Biochemist: The target is NADH-quinone oxidoreductase subunit C from unclassified Deltaproteobacteria, possibly just one domain of it: MKYALERLKEVFGPAILETSSYLGNETAVVAKEKIVDVIKFLRDTKGLEFNFMMDLCGADYPERALRFEVVYNLYSLSTKGRVRLKVRVPESNPSLPSICSLYKAANWFEREAYDMFGIRFEGHPNLKRLLTFEEFEGHPLRKDYPVNKRPKIPTPDPLIRK

The starting minibinder is: GDYDLSYEEYKEEFIRLAEELKENGKISDEDKKDLLEILEQVEDGMSEEEMVRFAKRMIIILQNL

Structure prediction before any mutation:
């Protein structure tokens, strides 16, 4: 059953730009102006209750008109449901509302995405670099960032971000 | 690398790092409280692999504060 996606389409209609479902993995692309409302609905609505953020990360698609994407992986501790949300933003103004008011983990995940991709999160209480040093120029996970200028970021296990 | 650590071992490292950062003034008391609350939300129904992945991600973030 695709309950979360059906509820999103019912409530948010045109703000749900795309949906897909595969083996219980449900994904929606959401208009950036509605992302806070959509996530709040998923978190607070009885029967949905997506109250745990498993992941928030950036992605770079240089060939798209809306080059950057923010991916949200949400989990319901009560229903065991999972949903993925995506918001796409243009290179010229790579910004969207922060969701720090909804999930404490978003504070650090949004800083990581800002640091790596230059995606700005409006309303974030402390949006500054996390993984690169403060004087660092550019955003090293953008696909057009020079390979020979990439910093030696303190090493996680490379498999952490699967 | 520490590819074979259990979730419990990564959890212990996360808690140790959060305490260290608080003691060093890198995070506030409220930040530490928030981080520990995030960790406590890990529940039944998440696989060990998922819990490990989450803990590792948070450790990386903490190591770079």
């Amino acid at each position: 059953m695709k309950y979360a996606l059906e509820r999103l389409k019912e409530v948010f209609g045109p703000a749900i730009l795309e949906t897909s479902s595969y083996l219980g993995n449900e994904t929606a692309v959401v208009a950036k102006e509605k992302i806070v409302d959509v996530i709040k609905f998923l978190r607070d609505t009885k029967g949905l209750e997506f109250n745990f953020m498993m992941d928030l990360c950036g992605a770079d698609y240089p060939e798209r008109a809306l080059r950057f994407e923010v991916v949200y992986n949400l989990y319901s501790l009560s229903t065991k449901g999972r949903v993925r949300l995506k918001v796409r933003v243009p290179e010229s103004n790579p910004s969207l509302p922060s969701i720090c008011s909804l999930y404490k983990a978003a504070n650090w995940f949004e800083r990581e995405a800002y640091d790596m991709f230059g995606i700005r999160f409006e309303g974030h209480p402390n949006l500054k670099r996390l993984l690169t040093f403060e004087e660092f120029e550019g955003h090293p996970l953008r696909k057009d960032y020079p390979v020979n200028k990439r910093p030696k970021i303190p090493t996680p296990d490379p498999l952490i971000r699967k | 690398g520490d590819y074979d650590l259990s979730y419990e071992e990564y959890k212990e490292e996360f808690i140790r790092l959060a305490e260290e950062l608080k003691e060093n003034g890198k995070i506030s008391d409220e930040d530490k409280k928030d981080l520990l609350e995030i960790l406590e939300q890990v529940e039944d129904g998440m696989s060990e692999e998922e819990m490990v992945r989450f803990a590792k991600r948070m450790i990386i973030i903490l190591q770079n504060l």

Structural biologist: All structures and changes in binding here are predictions, not measurements.

Biochemist: Would I61M hurt how this binder sticks to the target?

Structural biologist: No, likely no real effect. The swap keeps this third-helix position hydrophobic, and neither version docks convincingly. The starting design remains our reference.

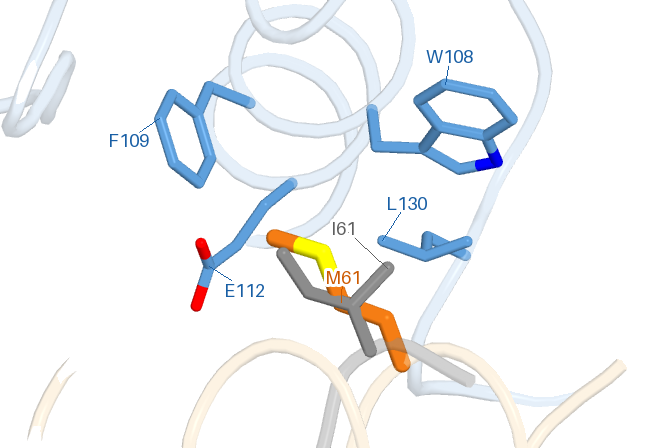
I61M near target Trp108, Phe109, Glu112 and Leu130, with the old side chain gray, the new one orange and target residues blue, as in all close-ups. The close-ups each come from a single predicted structure, whose polar contacts are dashed; the text counts only contacts that most of the models share.

Biochemist: Does R57Y raise binding?

Structural biologist: No, it's predicted to lower it. An aromatic ring replaces a positive charge in the third helix, but without a reliable pose for either, I can't say why that matters.

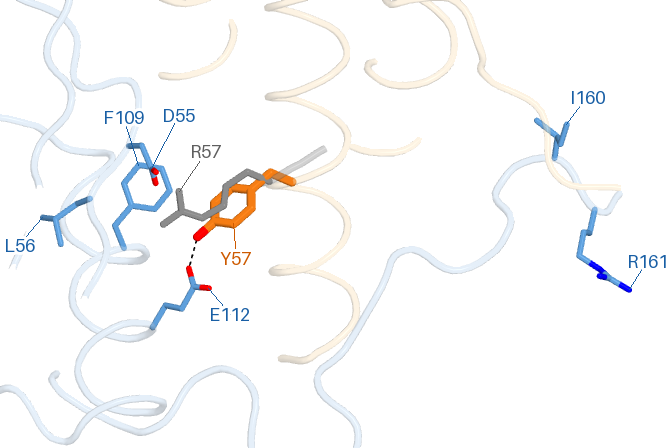
R57Y near target Asp55, Leu56, Phe109 and Glu112.

Biochemist: If the reference acquires I61K, which way would binding move?

Structural biologist: Downward, most likely. This position tolerates methionine, so it may dislike charge, though the docking is still too uncertain to tell.

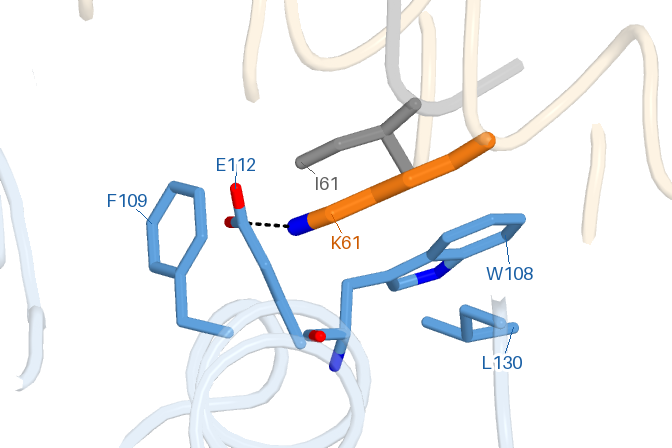
I61K near target Trp108, Phe109, Glu112 and Leu130.

Biochemist: For the L65K mutant, what's the direction of any change?

Structural biologist: Downward: predicted binding deteriorates. The binder's last residue goes from hydrophobic to charged, again with no dependable contacts to interpret. The reference is unchanged.

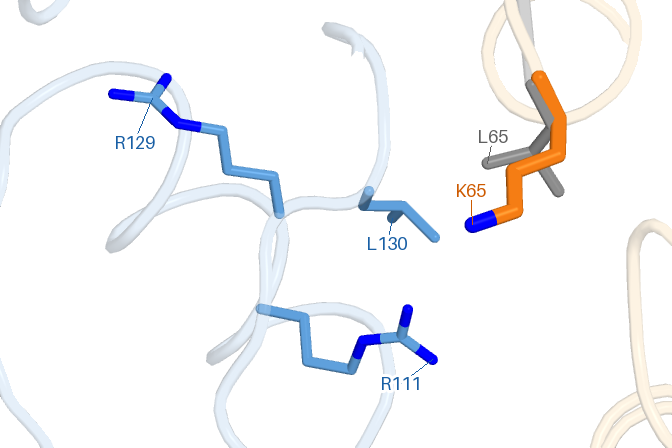
L65K near target Arg111, Arg129 and Leu130, with the designs superimposed.

Biochemist: Would D31E+G45V+E50V+R53Y hurt binding?

Structural biologist: No, it should help greatly, and a well-defined complex emerges where there was none. In the binder's second helix, Glu31 lies against target Trp108 and forms a salt bridge with Arg111, while Val45 rests on target Phe52 and Tyr75. In the third helix, Val50 meets target Phe52, Met54 and Tyr75, and Tyr53 contacts target Met54 and Asp55, hydrogen-bonding to the latter.

Valines plausibly cover this hydrophobic strand surface better than glycine and glutamate, but the mutations arrive together, so none can take individual credit. This becomes the reference.

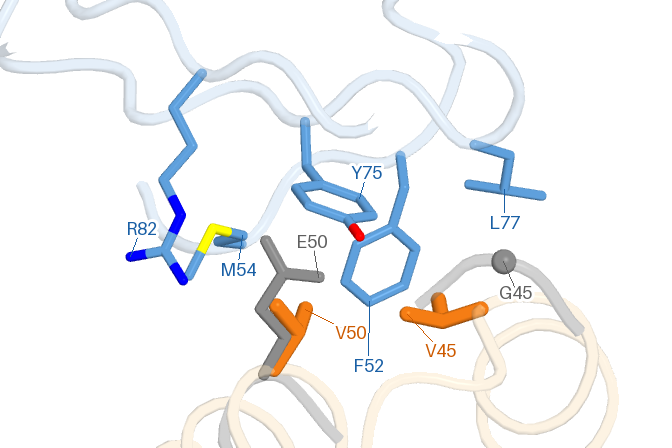
G45V and E50V near target Phe52, Met54, Tyr75, Leu77 and Arg82, with the designs superimposed.

Biochemist: Does I60R raise binding?

Structural biologist: It does, in the prediction. Ile60, in the binder's third helix, touches target Pro154, whereas arginine finds no lasting partner. Contacts don't explain the gain; perhaps this spot is exposed enough to prefer a polar residue. Arg60 joins the reference.

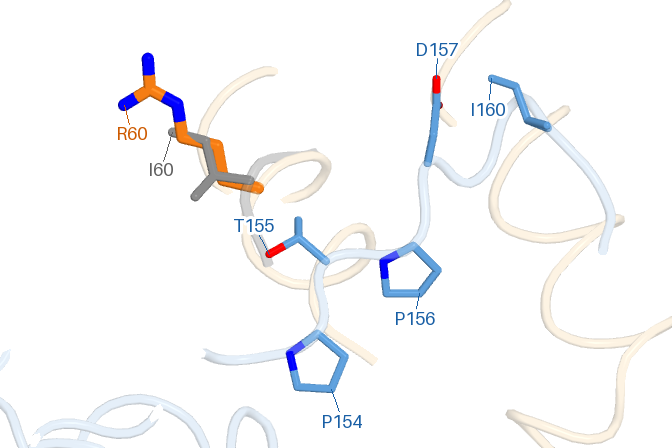
I60R near target Pro154, Thr155, Pro156, Asp157 and Ile160.

Biochemist: Suppose the reference acquires F54H. Where would binding go?

Structural biologist: Sharply downward, most likely. Phe54, in the binder's third helix, nestles among target Phe52, Met54, Ala105 and Phe109. With histidine, the docking becomes unreliable. A smaller, polar ring probably suits that greasy pocket poorly, so Phe54 stays.

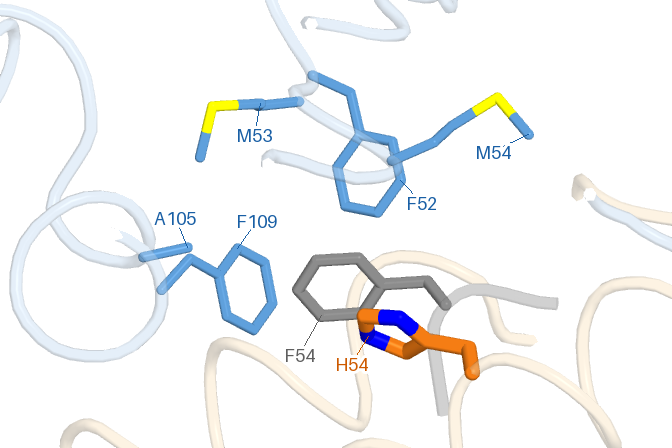
F54H near target Phe52, Met54, Ala105 and Phe109.

Biochemist: And the direction for the L65Q mutant?

Structural biologist: Downward: modelled binding deteriorates badly. Glutamine still touches target Leu130, as the terminal leucine does, but the binder shifts and its Val45 backbone loses a hydrogen bond to target Lys80. Since lysine also does worse here, I infer that a hydrophobic side chain helps seat this end. We keep leucine.

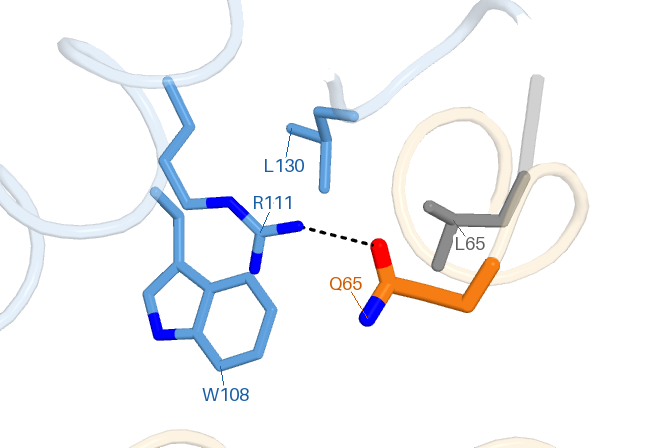
L65Q near target Trp108, Arg111 and Leu130.

Biochemist: Would E31S hurt binding?

Structural biologist: Yes, it's predicted to hurt a lot, leaving no trustworthy pose. From the binder's second helix, Glu31 reaches across target Trp108 to pair with Arg111. Serine has neither the length nor the charge, which probably explains the loss. Glu31 stays.

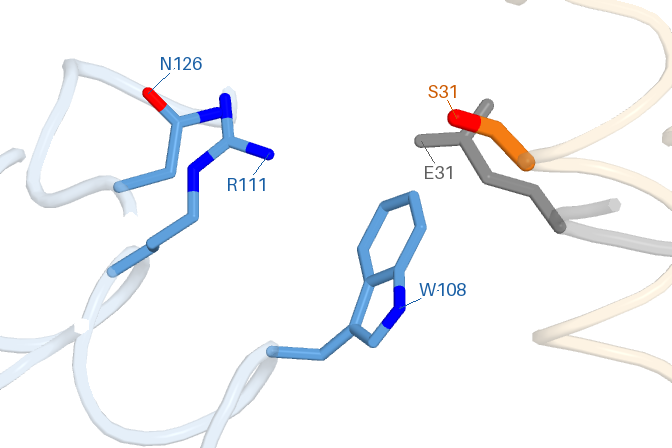
E31S near target Trp108, Arg111 and Asn126.

Biochemist: Tell me whether S47R raises binding.

Structural biologist: It doesn't; it's expected to lower it substantially. Ser47, in the loop before the binder's third helix, grazes target Tyr75. Arginine grazes both Tyr75 and Lys80, and the hydrogen bond from the binder's Val45 backbone to Lys80 disappears. Repulsion from that lysine could contribute, though such light contacts leave the cause uncertain. We keep serine.

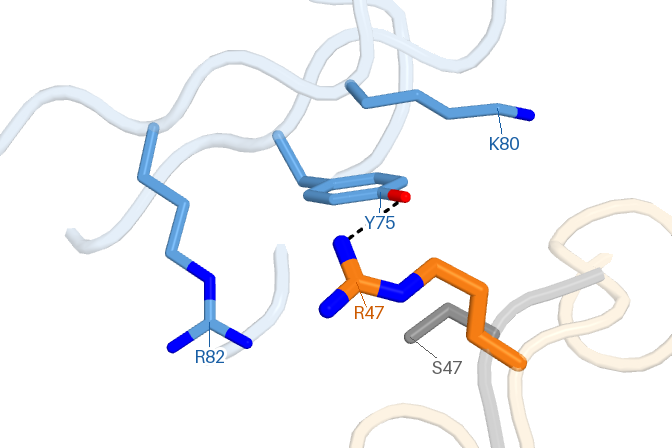
S47R near target Tyr75, Lys80 and Arg82.

Biochemist: If the current reference acquires R57Y, which way would binding move?

Structural biologist: Steeply downward, most likely, and this time there are contacts to read. The binder's Arg57 lies against target Asp55 and Phe109, forms salt bridges with Asp55 and Glu112, and hydrogen-bonds to the Leu56 backbone. Tyrosine can't balance those acids, which may be why the mutant has no clear pose. Arg57 stays.

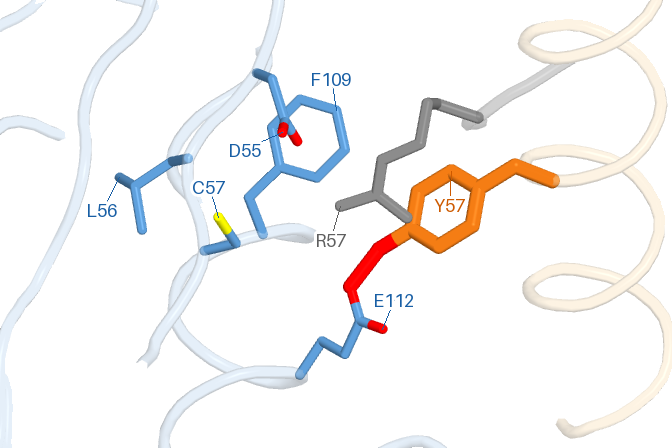
R57Y near target Asp55, Leu56, Cys57, Phe109 and Glu112.

Biochemist: For D34G, what's the direction of any change?

Structural biologist: Downward: computed binding falls a long way. Asp34, in the binder's second helix, hydrogen-bonds to target Trp108, while the glycine mutant no longer docks convincingly. Glycine removes the bonding group and may also loosen the helix. We retain aspartate.

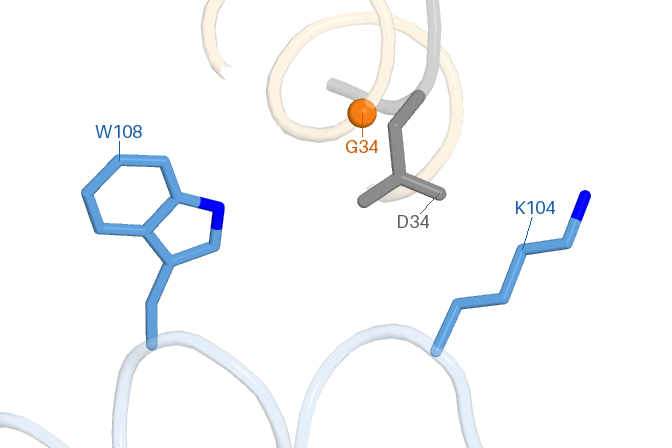
D34G near target Lys104 and Trp108.

Biochemist: Would M46E hurt binding?

Structural biologist: No, it should help, actually. Met46, in the loop after the binder's second helix, has no persistent target contact, and glutamate just brushes target Lys80. Charge attraction is conceivable, but the contact is faint. The binder's Val45 loses its backbone hydrogen bond to Lys80 here too, so that bond seems dispensable. Glu46 enters the reference.

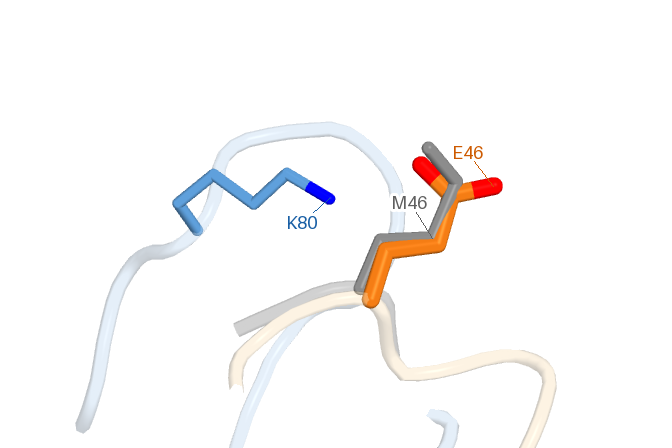
M46E near target Lys80.

Biochemist: Does E46Q raise binding?

Structural biologist: It doesn't; predicted binding is about flat. Glutamine gives up the faint contact with target Lys80, and the binder's Val45 comes off target Leu77. Since a neutral amide does about as well, the gain over methionine may reflect polarity in this loop more than charge. Glu46 stays.

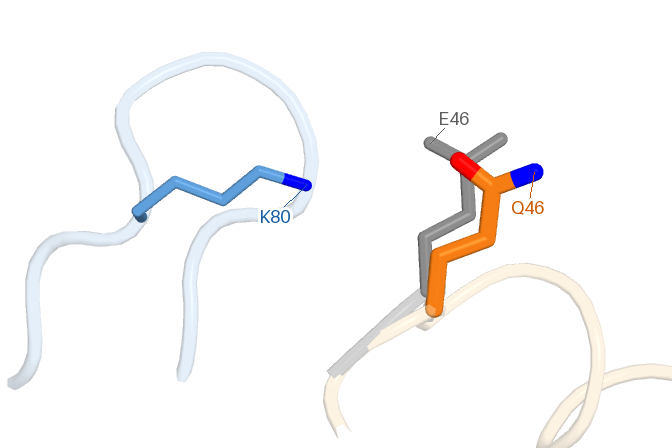
E46Q near target Lys80.

Biochemist: Suppose the reference acquires L35Y. Where would binding go?

Structural biologist: Far downward, most likely. Leu35, in the binder's second helix, sits against target Trp108, and with tyrosine no dependable pose remains. The larger, rigid ring may not fit there, or may disturb the binder's own packing. We keep leucine.

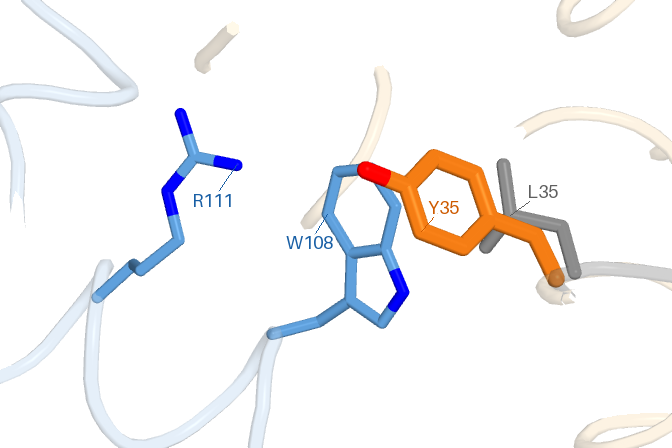
L35Y near target Trp108 and Arg111, with the designs superimposed.

Biochemist: For the N64M mutant, which direction is it?

Structural biologist: Upward: predicted binding improves. At the end of the binder's third helix, Asn64 contacts only target Leu131. Methionine keeps that and reaches target Glu112, Met116 and Leu130, while the binder's Leu5 gains contact with target Ile160. A longer, flexible, nonpolar chain seems to fill this mostly hydrophobic patch better. Met64 joins the reference.

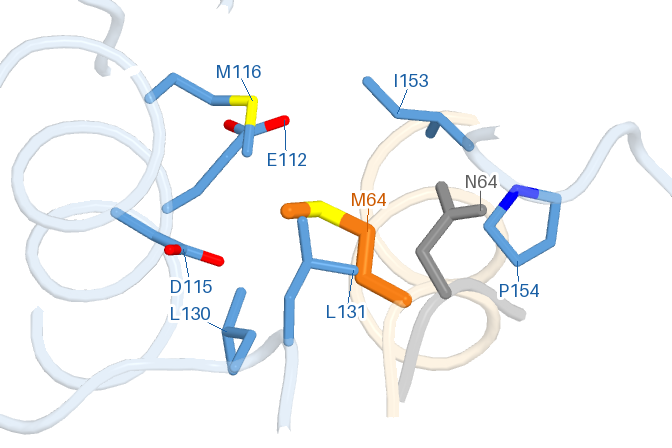
N64M near target Glu112, Met116, Leu130 and Leu131.

Biochemist: Would Q63E hurt binding?

Structural biologist: No, likely no real effect. Gln63, in the binder's third helix, rests on target Pro154. Glutamate only skims Pro154 and Pro156, and the binder's Leu5 leaves target Ile160. These contacts appear to matter little, and the reference keeps glutamine.

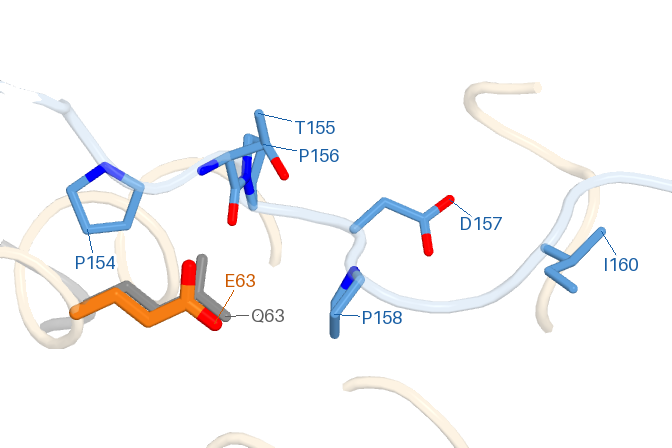
Q63E near target Pro154, Pro156, Asp157 and Ile160.

Biochemist: Which design comes out best overall?

Structural biologist: The one carrying D31E+G45V+M46E+E50V+R53Y+I60R+N64M, with a confidently modelled interface and far better predicted binding than the start: GDYDLSYEEYKEEFIRLAEELKENGKISDEEKKDLLEILEQVEDVESEEVMVYFAKRMIRILQML

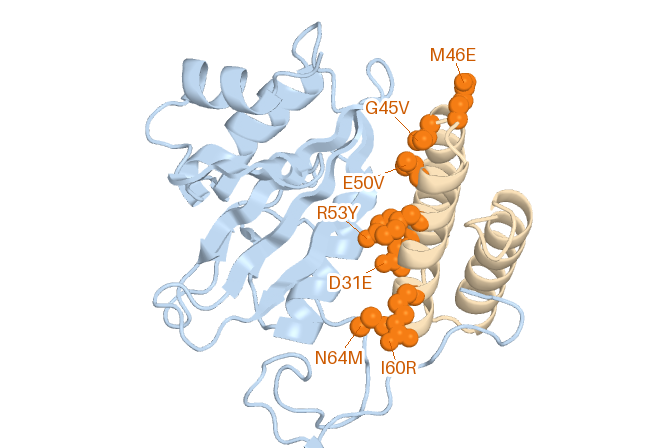
The final complex, with the target pale blue, the binder pale orange and side chains that differ from the start as orange spheres.

Biochemist: So what does this target want from a binder?

Structural biologist: The predictions favor a hydrophobic face on the second and third helices, with well-placed charges. The binder's Phe54 fills the pocket by target Phe52, Met54, Ala105 and Phe109. Beside it, the binder's Val45, Val50 and Tyr53 cover the target's strands, though their separate contributions are untested. Binder Leu35, Met58, Ile61 and Leu62 surround target Trp108, and binder Met64 and Leu65 extend the nonpolar contact to target Leu130.

As for charge, the models favor binder Arg57 between target Asp55 and Glu112, and binder Glu31 reaching target Arg111. They also favor keeping binder Asp34, which, like Glu37, pairs with target Lys104 in the final model. Positions 46 and 60 do better with the polar residues tried, despite little target contact, and 63 accepts an amide or an acid.

The predictions argue against polar replacements at binder positions 54, 61 and 65, a bulky ring at 35, arginine at 47, and stripping the charged side chains from 31, 34 or 57.